The target is a YlmC/YmxH family sporulation protein from Bacilli.

Target sequence: MVTLSELQTKEVIIISDGKRVGHISDLEIDPIRGRITALIVYLREKNGLFGKADELIIYWDQIVTIGIDVILVRDANGQRLLID

Starting antibody Fv, numbered sequentially along its heavy (H:) and light (L:) chains: VH: EVQLVQSGAEVKKPGASVKVSCKASGYTFTDYLMHWVRQAPGQGLEWIGGIGPFLGNAYYRRKFQGRVTMTADTSTSTVYMELSSLRSEDTAVYYCARLAVTSRTYLFYLDYWGQGTLVTVSS VL: DVQVTQSPSSLSASVGDRVTITCRSSQSLEDEDGYSSLSWYLHKPGKAPQLLIYDVSNRASGVPDRFSGSGSGTDFTLTISSLQPEDFATYYCLQSRFEPLTFGQGTKVEIK

The two are predicted to dock like this:
């Protein structure tokens, strides 16, 4: 059993190269099935006049484990940094 | 006291499969990844892959993909590694080892190891 | 793959000697905060490998203080300040930043 607040304390790390992504900021939820489908890390850059927040979406099948201090993920085909 | 206890030695013929178990005790099984490492006679240590028991997701060194399957049984705190299509060069001692993560720096290392399981593939 | 090369491949030394083993990685193991994911293991025939040093320089619990680690980036060193009879073994370094995890080829320490 894990709570959202507990998940948000954990560092997201790409297992293939140890790169630290940061902490989850949001969840993607399928409301029909009542399932969390992804973890979302918002990547903030300095805004220009038309700046948009970048995001890294981590789909559930990319997650290797949720540990005490870390969420280990695989970098799957084509990371998305798009805002849907 | 963290302990990793592996299944006993196996003798197999080429083309067969072997399944090695690693039973964990003394810690919360689902909090740590379990890795597998082997040592062939006269050789160094070779990493095979690992599994996160919490979600059951595994990842394998490329040379073993297609021949290795790792699974975890949380009810018995046991990880399994199955290697198929065995060849004589798969003769080795196979170790399970727990992956630890350093708090705040998030560095990885293998802190506890099983006693090893000798798998002999005789032609 | 990241190659990790140990030096020397073997050595003979007397009890009381200072022993130094080096480990060189084909690319830097240093992350964005300056930390390197490198560990050292002791392995005796018929026994499981035993963690000695993690995160370059941290001694694992129960490991005598004659063992120390240092280094950064691509170059790392395990030092045994005063070799004891129980220290004959093969020593391995492990880089654990990049998949696949790779061990050095090992350094066999023989005591005369």
């Amino acid at each position: 059993m894990v709570t959202l607040s507990e998940l948000q304390t954990k560092e997201v790390i790409i297992i293939s190269d140890g790169k630290r992504v940061g902490h989850i900021s949001d969840l993607e939820i399928d409301p029909i099935r009542g399932r969390i489908t992804a973890l979302i890390v918002y990547l903030r850059e300095k805004n220009g006049l038309f700046g948009k927040a970048d995001e890294l979406i981590i789909y559930w099948d990319q997650i290797v484990t949720i540990g005490i201090d870390v969420i280990l993920v695989r970098d799957a085909n084509g990371q998305r940094l798009l805002i849907d | 006291e963290v302990q990793l206890v592996q299944s006993g030695a196996e003798v197999k013929k080429p083309g067969a499969s072997v399944k090695v178990s690693c039973k964990a005790s003394g810690y919360t099984f689902t909090d740590y990844l379990m890795h597998w490492v082997r040592q062939a006679p006269g050789q160094g240590l070779e990493w095979i892959g690992g599994i996160g028991p919490f979600l059951g997701n595994a990842y394998y060194r490329r040379k073993f993909q297609g021949r290795v399957t790792m699974t975890a049984d949380t009810s018995t705190s046991t990880v399994y590694m199955e290697l198929s299509s065995l060849r004589s060069e798969d003769t080795a001692v196979y170790y399970c080892a727990r992956l630890a993560v350093t708090s705040r720096t998030y560095l990885f290392y293998l802190d506890y190891w099983g006693q090893g399981t000798l798998v002999t593939v005789s032609s | 793959d990241v190659q990790v090369t140990q030096s020397p491949s073997s050595l003979s030394a007397s009890v009381g000697d200072r022993v130094t083993i080096t480990c060189r990685s084909s690319q830097s193991l240093e992350d964005e905060d300056g930390y390197s994911s490198l560990s050292w293991y002791l392995h005796k025939p018929g026994k499981a490998p035993q963690l000695l040093i993690y995160d370059v320089s941290n001694r694992a619990s129960g490991v005598p203080d004659r063992f120390s680690g240092s280094g950064s980036g691509t170059d790392f060193t395990l030092t045994i300040s005063s070799l004891q009879p129980e220290d004959f073994a093969t020593y391995y370094c492990l880089q654990s930043r990049f998949e696949p995890l790779t061990f050095g080829q090992g350094t066999k320490v023989e005591i005369k």

All structures and effects on binding here are computed predictions, presumably reasonable, and none was measured.

## Candidate 1: L:E99W

The predicted affinity of L:E99W, set against the starting design, came out behind. In CDR-L3, L:Glu99 had formed a salt bridge with target Arg74 and lain against target Ser16, their backbones hydrogen-bonded. The tryptophan variant could not be placed reliably, but losing the charge that paired with Arg74 was a likely cost.

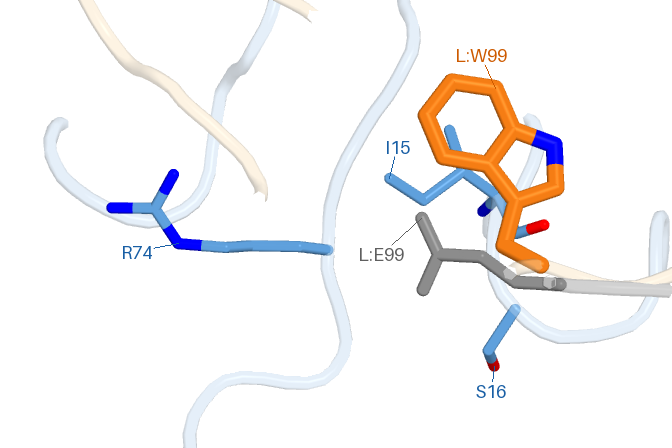
L:E99W beside target Ile15, Ser16 and Arg74, with the old side chain gray, the new one orange and target residues blue. Only one of the repeated predictions is pictured each time, with dashes for its possible hydrogen bonds; a bond that most other predictions lack is treated as absent in the text.

## Candidate 2: H:T105Y

The bottom line on H:T105Y was far poorer predicted binding. H:Thr105 in CDR-H3 had hydrogen-bonded to target Arg20 through its own backbone, which tyrosine could in principle also do. No trustworthy pose emerged, so I can only suggest that the ring crowded or reshaped the loop.

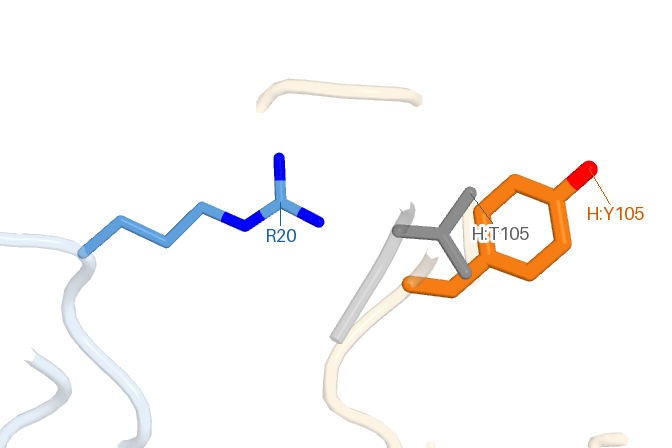
H:T105Y with target Arg20.

## Candidate 3: L:R97Y

The L:R97Y variant's affinity was estimated to be far lower than that of the running best. L:Arg97 in CDR-L3 had hydrogen-bonded to the backbone of target Asp17. The variant's placement was uncertain, but a rigid phenol probably could not replace a long, flexible donor reaching toward that loop.

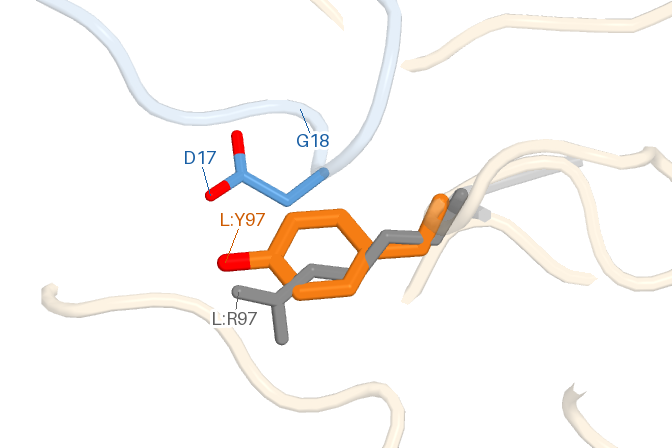
L:R97Y near target Asp17 and Gly18.

## Candidate 4: L:D33S

Against the running best, L:D33S fell behind in modelled affinity. L:Asp33 and its CDR-L1 neighbour L:Asp31 had both formed salt bridges with target Arg20. Neutral serine gave no dependable pose, suggesting that the remaining aspartate could not do the work of the pair.

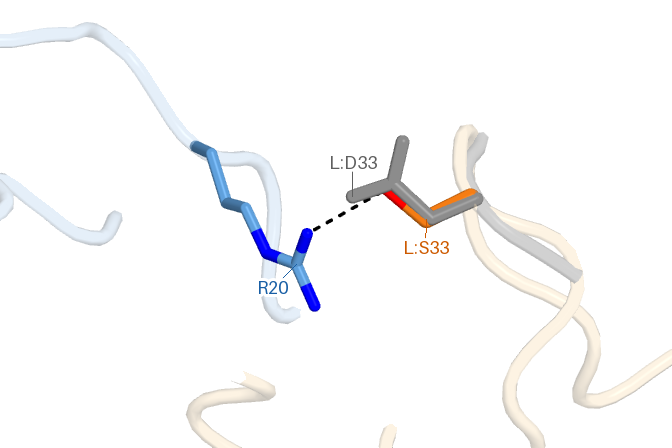
L:D33S with target Arg20.

## Candidate 5: H:N57K

For H:N57K, the upshot was improved predicted binding, and it became the running best. H:Asn57 in CDR-H2 had hydrogen-bonded to the backbone of target Ile63. Lysine bonded instead to the backbone of target Asp61, in a helix, and rested against target Val64. Its length presumably let the amine reach a carbonyl while its methylenes covered hydrophobic surface.

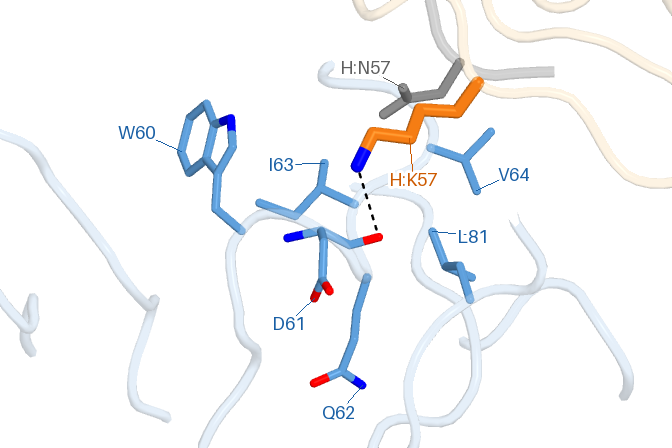
H:N57K beside target Trp60 through Val64 and Leu81.

## Candidate 6: H:F54D

With H:F54D added, affinity was estimated to exceed that of the running best, and the edit was kept. H:Phe54 in CDR-H2 had leaned on target Ile66. Aspartate hydrogen-bonded to that residue's backbone and to target Thr65, against which it also nestled. This strand apparently offered more to a small polar partner than to a ring, enough to outweigh a lost backbone hydrogen bond between L:Arg97 and target Gly18.

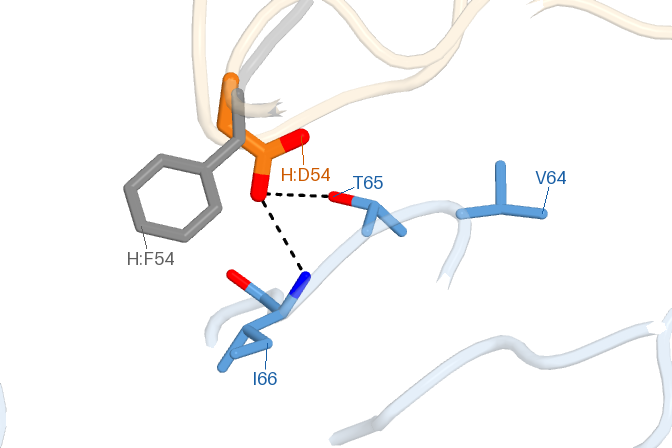
H:F54D alongside target Val64, Thr65 and Ile66.

## Candidate 7: L:F98H

The computed affinity of L:F98H trailed that of the running best. L:Phe98 in CDR-L3 had sat against target Asp17, whereas histidine only grazed target Ser16. L:Arg97 gained a hydrogen bond to the backbone of target Gly18, so the contact changes were mixed and did not clearly explain the decline.

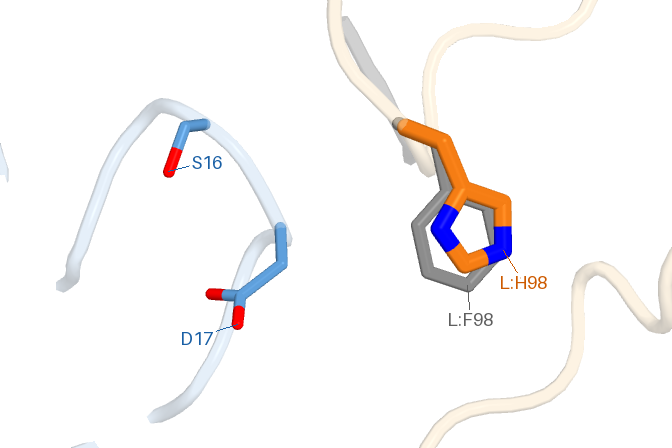
L:F98H near target Ser16 and Asp17.

## Candidate 8: H:G52I

The verdict on H:G52I was much poorer predicted binding. H:Gly52 in CDR-H2 had just brushed target Val64, and the isoleucine variant found no convincing pose. I suspect that the loop approached the target too closely here to admit a branched side chain.

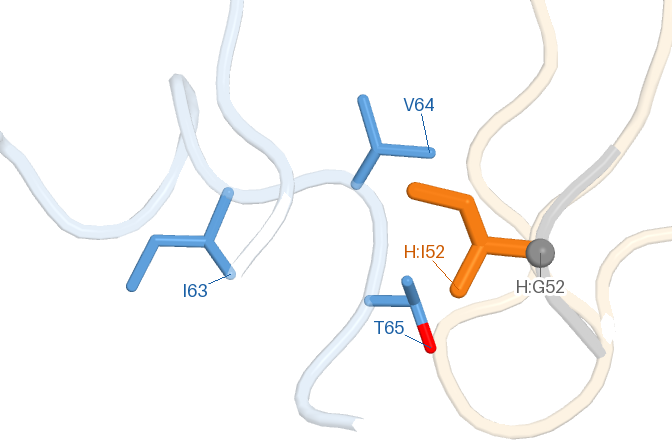
H:G52I laid onto the earlier design's pose, with target Ile63, Val64 and Thr65.

## Candidate 9: L:F98R

The L:F98R variant's affinity was estimated to be close to that of the running best, and phenylalanine stayed. Arginine gave up the ring's packing against target Asp17, only skimming it and Ser16. Lost packing alone therefore could not account for the histidine result. Perhaps arginine's positive charge near the aspartate compensated where a mostly neutral histidine could not.

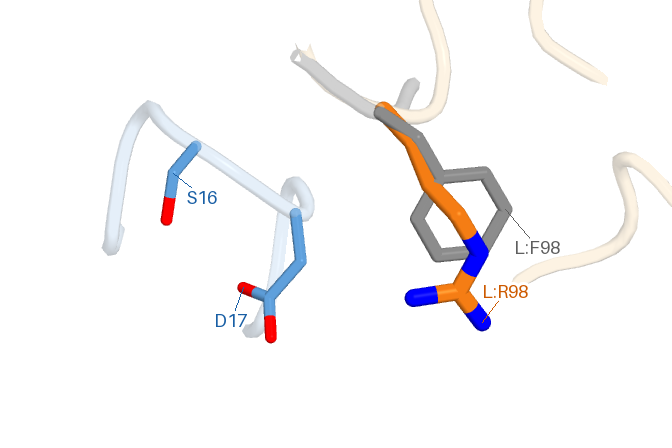
L:F98R near target Ser16 and Asp17.

## Candidate 10: H:K57N

Set against the running best, the reversion H:K57N came out behind in predicted affinity. Asparagine regained the backbone of target Ile63 but surrendered lysine's contacts with Asp61 and Val64. H:Tyr59 also lost its packing against target Arg74, as did H:Phe108 against target Ile15. Lysine, which was retained, may thus have helped seat the wider interface.

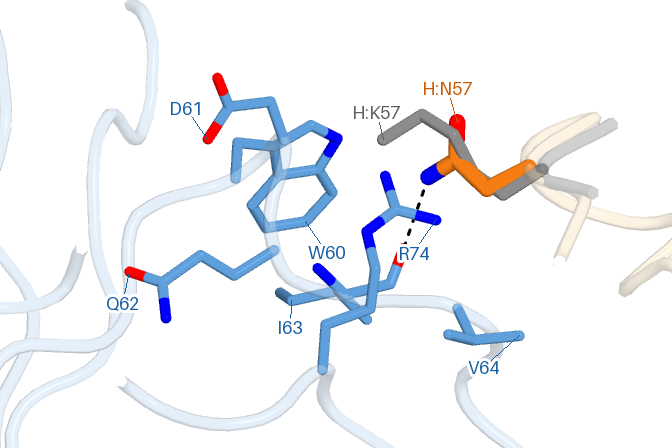
H:K57N beside target Trp60 through Val64 and Arg74.

## Candidate 11: H:D31I

On balance, H:D31I left modelled binding about the same, and it was not adopted. Both side chains at this CDR-H1 position lay against target Ile68. Any benefit from the hydrophobic match may have been offset elsewhere, since H:Leu33 lost its packing with target Val64 and H:Lys57 its hydrogen bond to target Asp61.

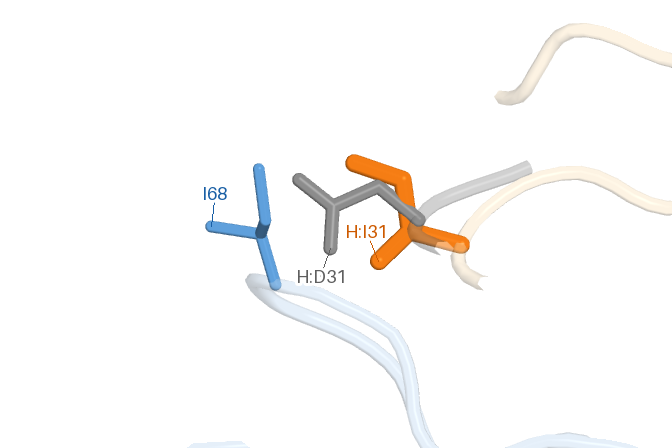
H:D31I with target Ile68.

## Candidate 12: H:G52T

Affinity for H:G52T was estimated to lie far below that of the running best. Glycine had lightly touched target Val64, and threonine, like isoleucine, left the complex without a reliable arrangement. That a smaller, polar residue also fared badly pointed to limited room, or to a backbone conformation that needs glycine.

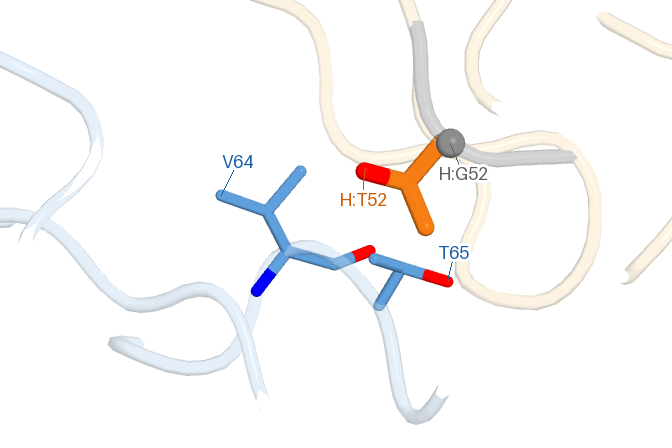
H:G52T laid onto the earlier design's pose, with target Val64 and Thr65.

## Candidate 13: H:L55I

In computed affinity, H:L55I came out far behind the running best. H:Leu55 in CDR-H2 had packed against target Ile63, but its isomer could not be positioned with confidence. Since hydrophobicity hardly changed, shape was the likelier cause: isoleucine branches closer to the backbone and may have distorted the loop.

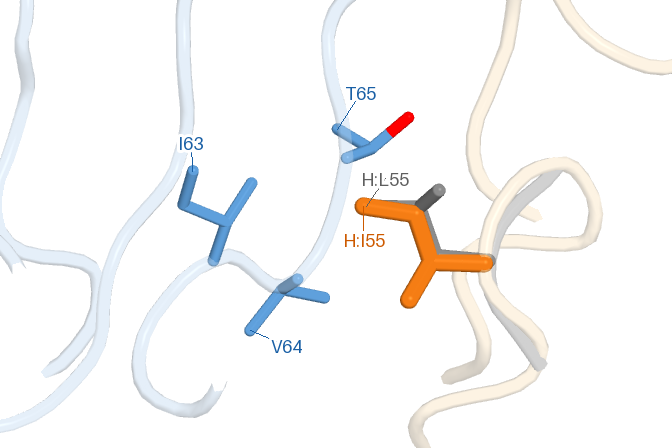
H:L55I alongside target Ile63, Val64 and Thr65.

## Candidate 14: L:L101Y

The bottom line on L:L101Y was improved predicted binding, making it the running best. L:Leu101 in CDR-L3 had made no consistent contact with the target, and tyrosine only just reached target Ile15. So faint a contact did not explain the gain, though the ring might have braced neighbouring loops.

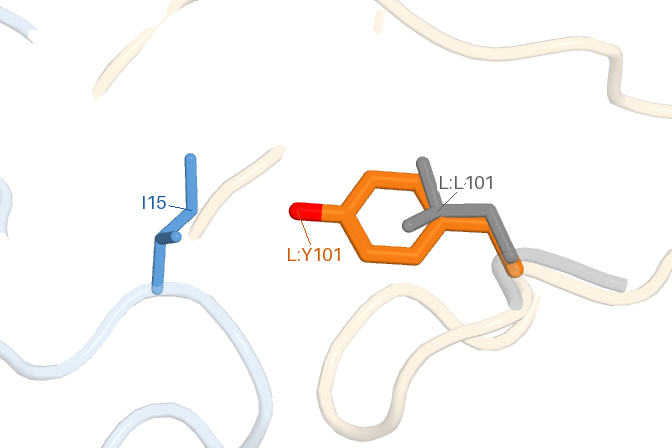
L:L101Y near target Ile15.

## Candidate 15: H:Y106F

The H:Y106F variant's estimated affinity was close to that of the running best, so tyrosine remained. Either ring at this CDR-H3 position lay across target Glu11, Ile13, Arg20 and Val70. The aromatic surface seemed to do the work, with little help from the hydroxyl.

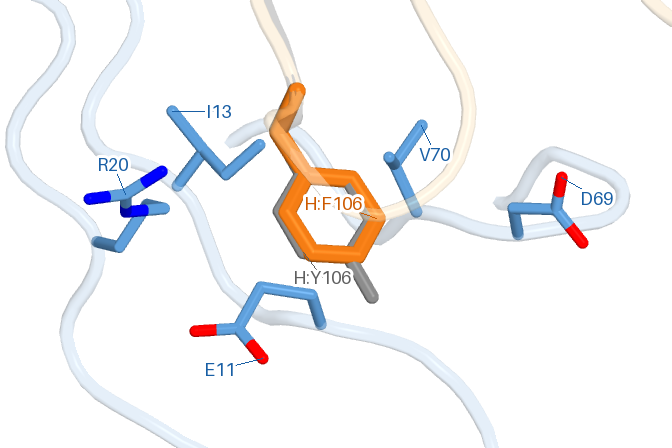
H:Y106F among target Glu11, Ile13, Arg20, Asp69 and Val70.

## The best design

The best design overall carried H:N57K, H:F54D and L:L101Y. It was predicted to bind far better than the start, with moderate confidence in the modelled interface.

Its sequence: VH: EVQLVQSGAEVKKPGASVKVSCKASGYTFTDYLMHWVRQAPGQGLEWIGGIGPDLGKAYYRRKFQGRVTMTADTSTSTVYMELSSLRSEDTAVYYCARLAVTSRTYLFYLDYWGQGTLVTVSS VL: DVQVTQSPSSLSASVGDRVTITCRSSQSLEDEDGYSSLSWYLHKPGKAPQLLIYDVSNRASGVPDRFSGSGSGTDFTLTISSLQPEDFATYYCLQSRFEPYTFGQGTKVEIK

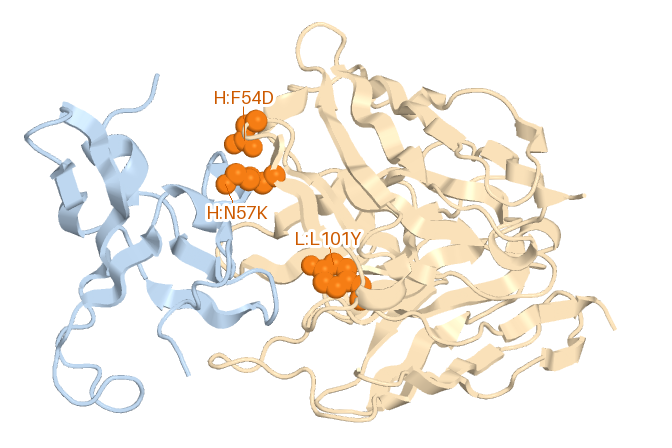
The whole final complex, with the target pale blue, the binder pale orange and side chains that differ from the start as orange spheres.

## What this target wants

Along target Asp61 to Ile66, the predictions favored hydrogen bonds to the backbone combined with hydrophobic packing. That meant a small acceptor at H:Asp54, a long donor at H:Lys57 and leucine at H:Leu55, with H:Gly52 left bare. H:Leu33, H:Tyr59 and H:Phe108 together covered target Ile15, Val64 and Leu72, although none was varied.

Around target Arg20, the predictions favored the acidic pair L:Asp31 and L:Asp33 and the compact H:Thr105, with either tyrosine or phenylalanine at H:106. In CDR-L3, they favored L:Arg97 at the backbone of target Asp17, L:Glu99 opposite target Arg74, phenylalanine or arginine over histidine at L:98, and tyrosine over leucine at L:101.

The predictions argued against removing the acids that paired with target arginines, and most strongly against tyrosine at H:105 or L:97 and beta-branched side chains at H:52 or H:55.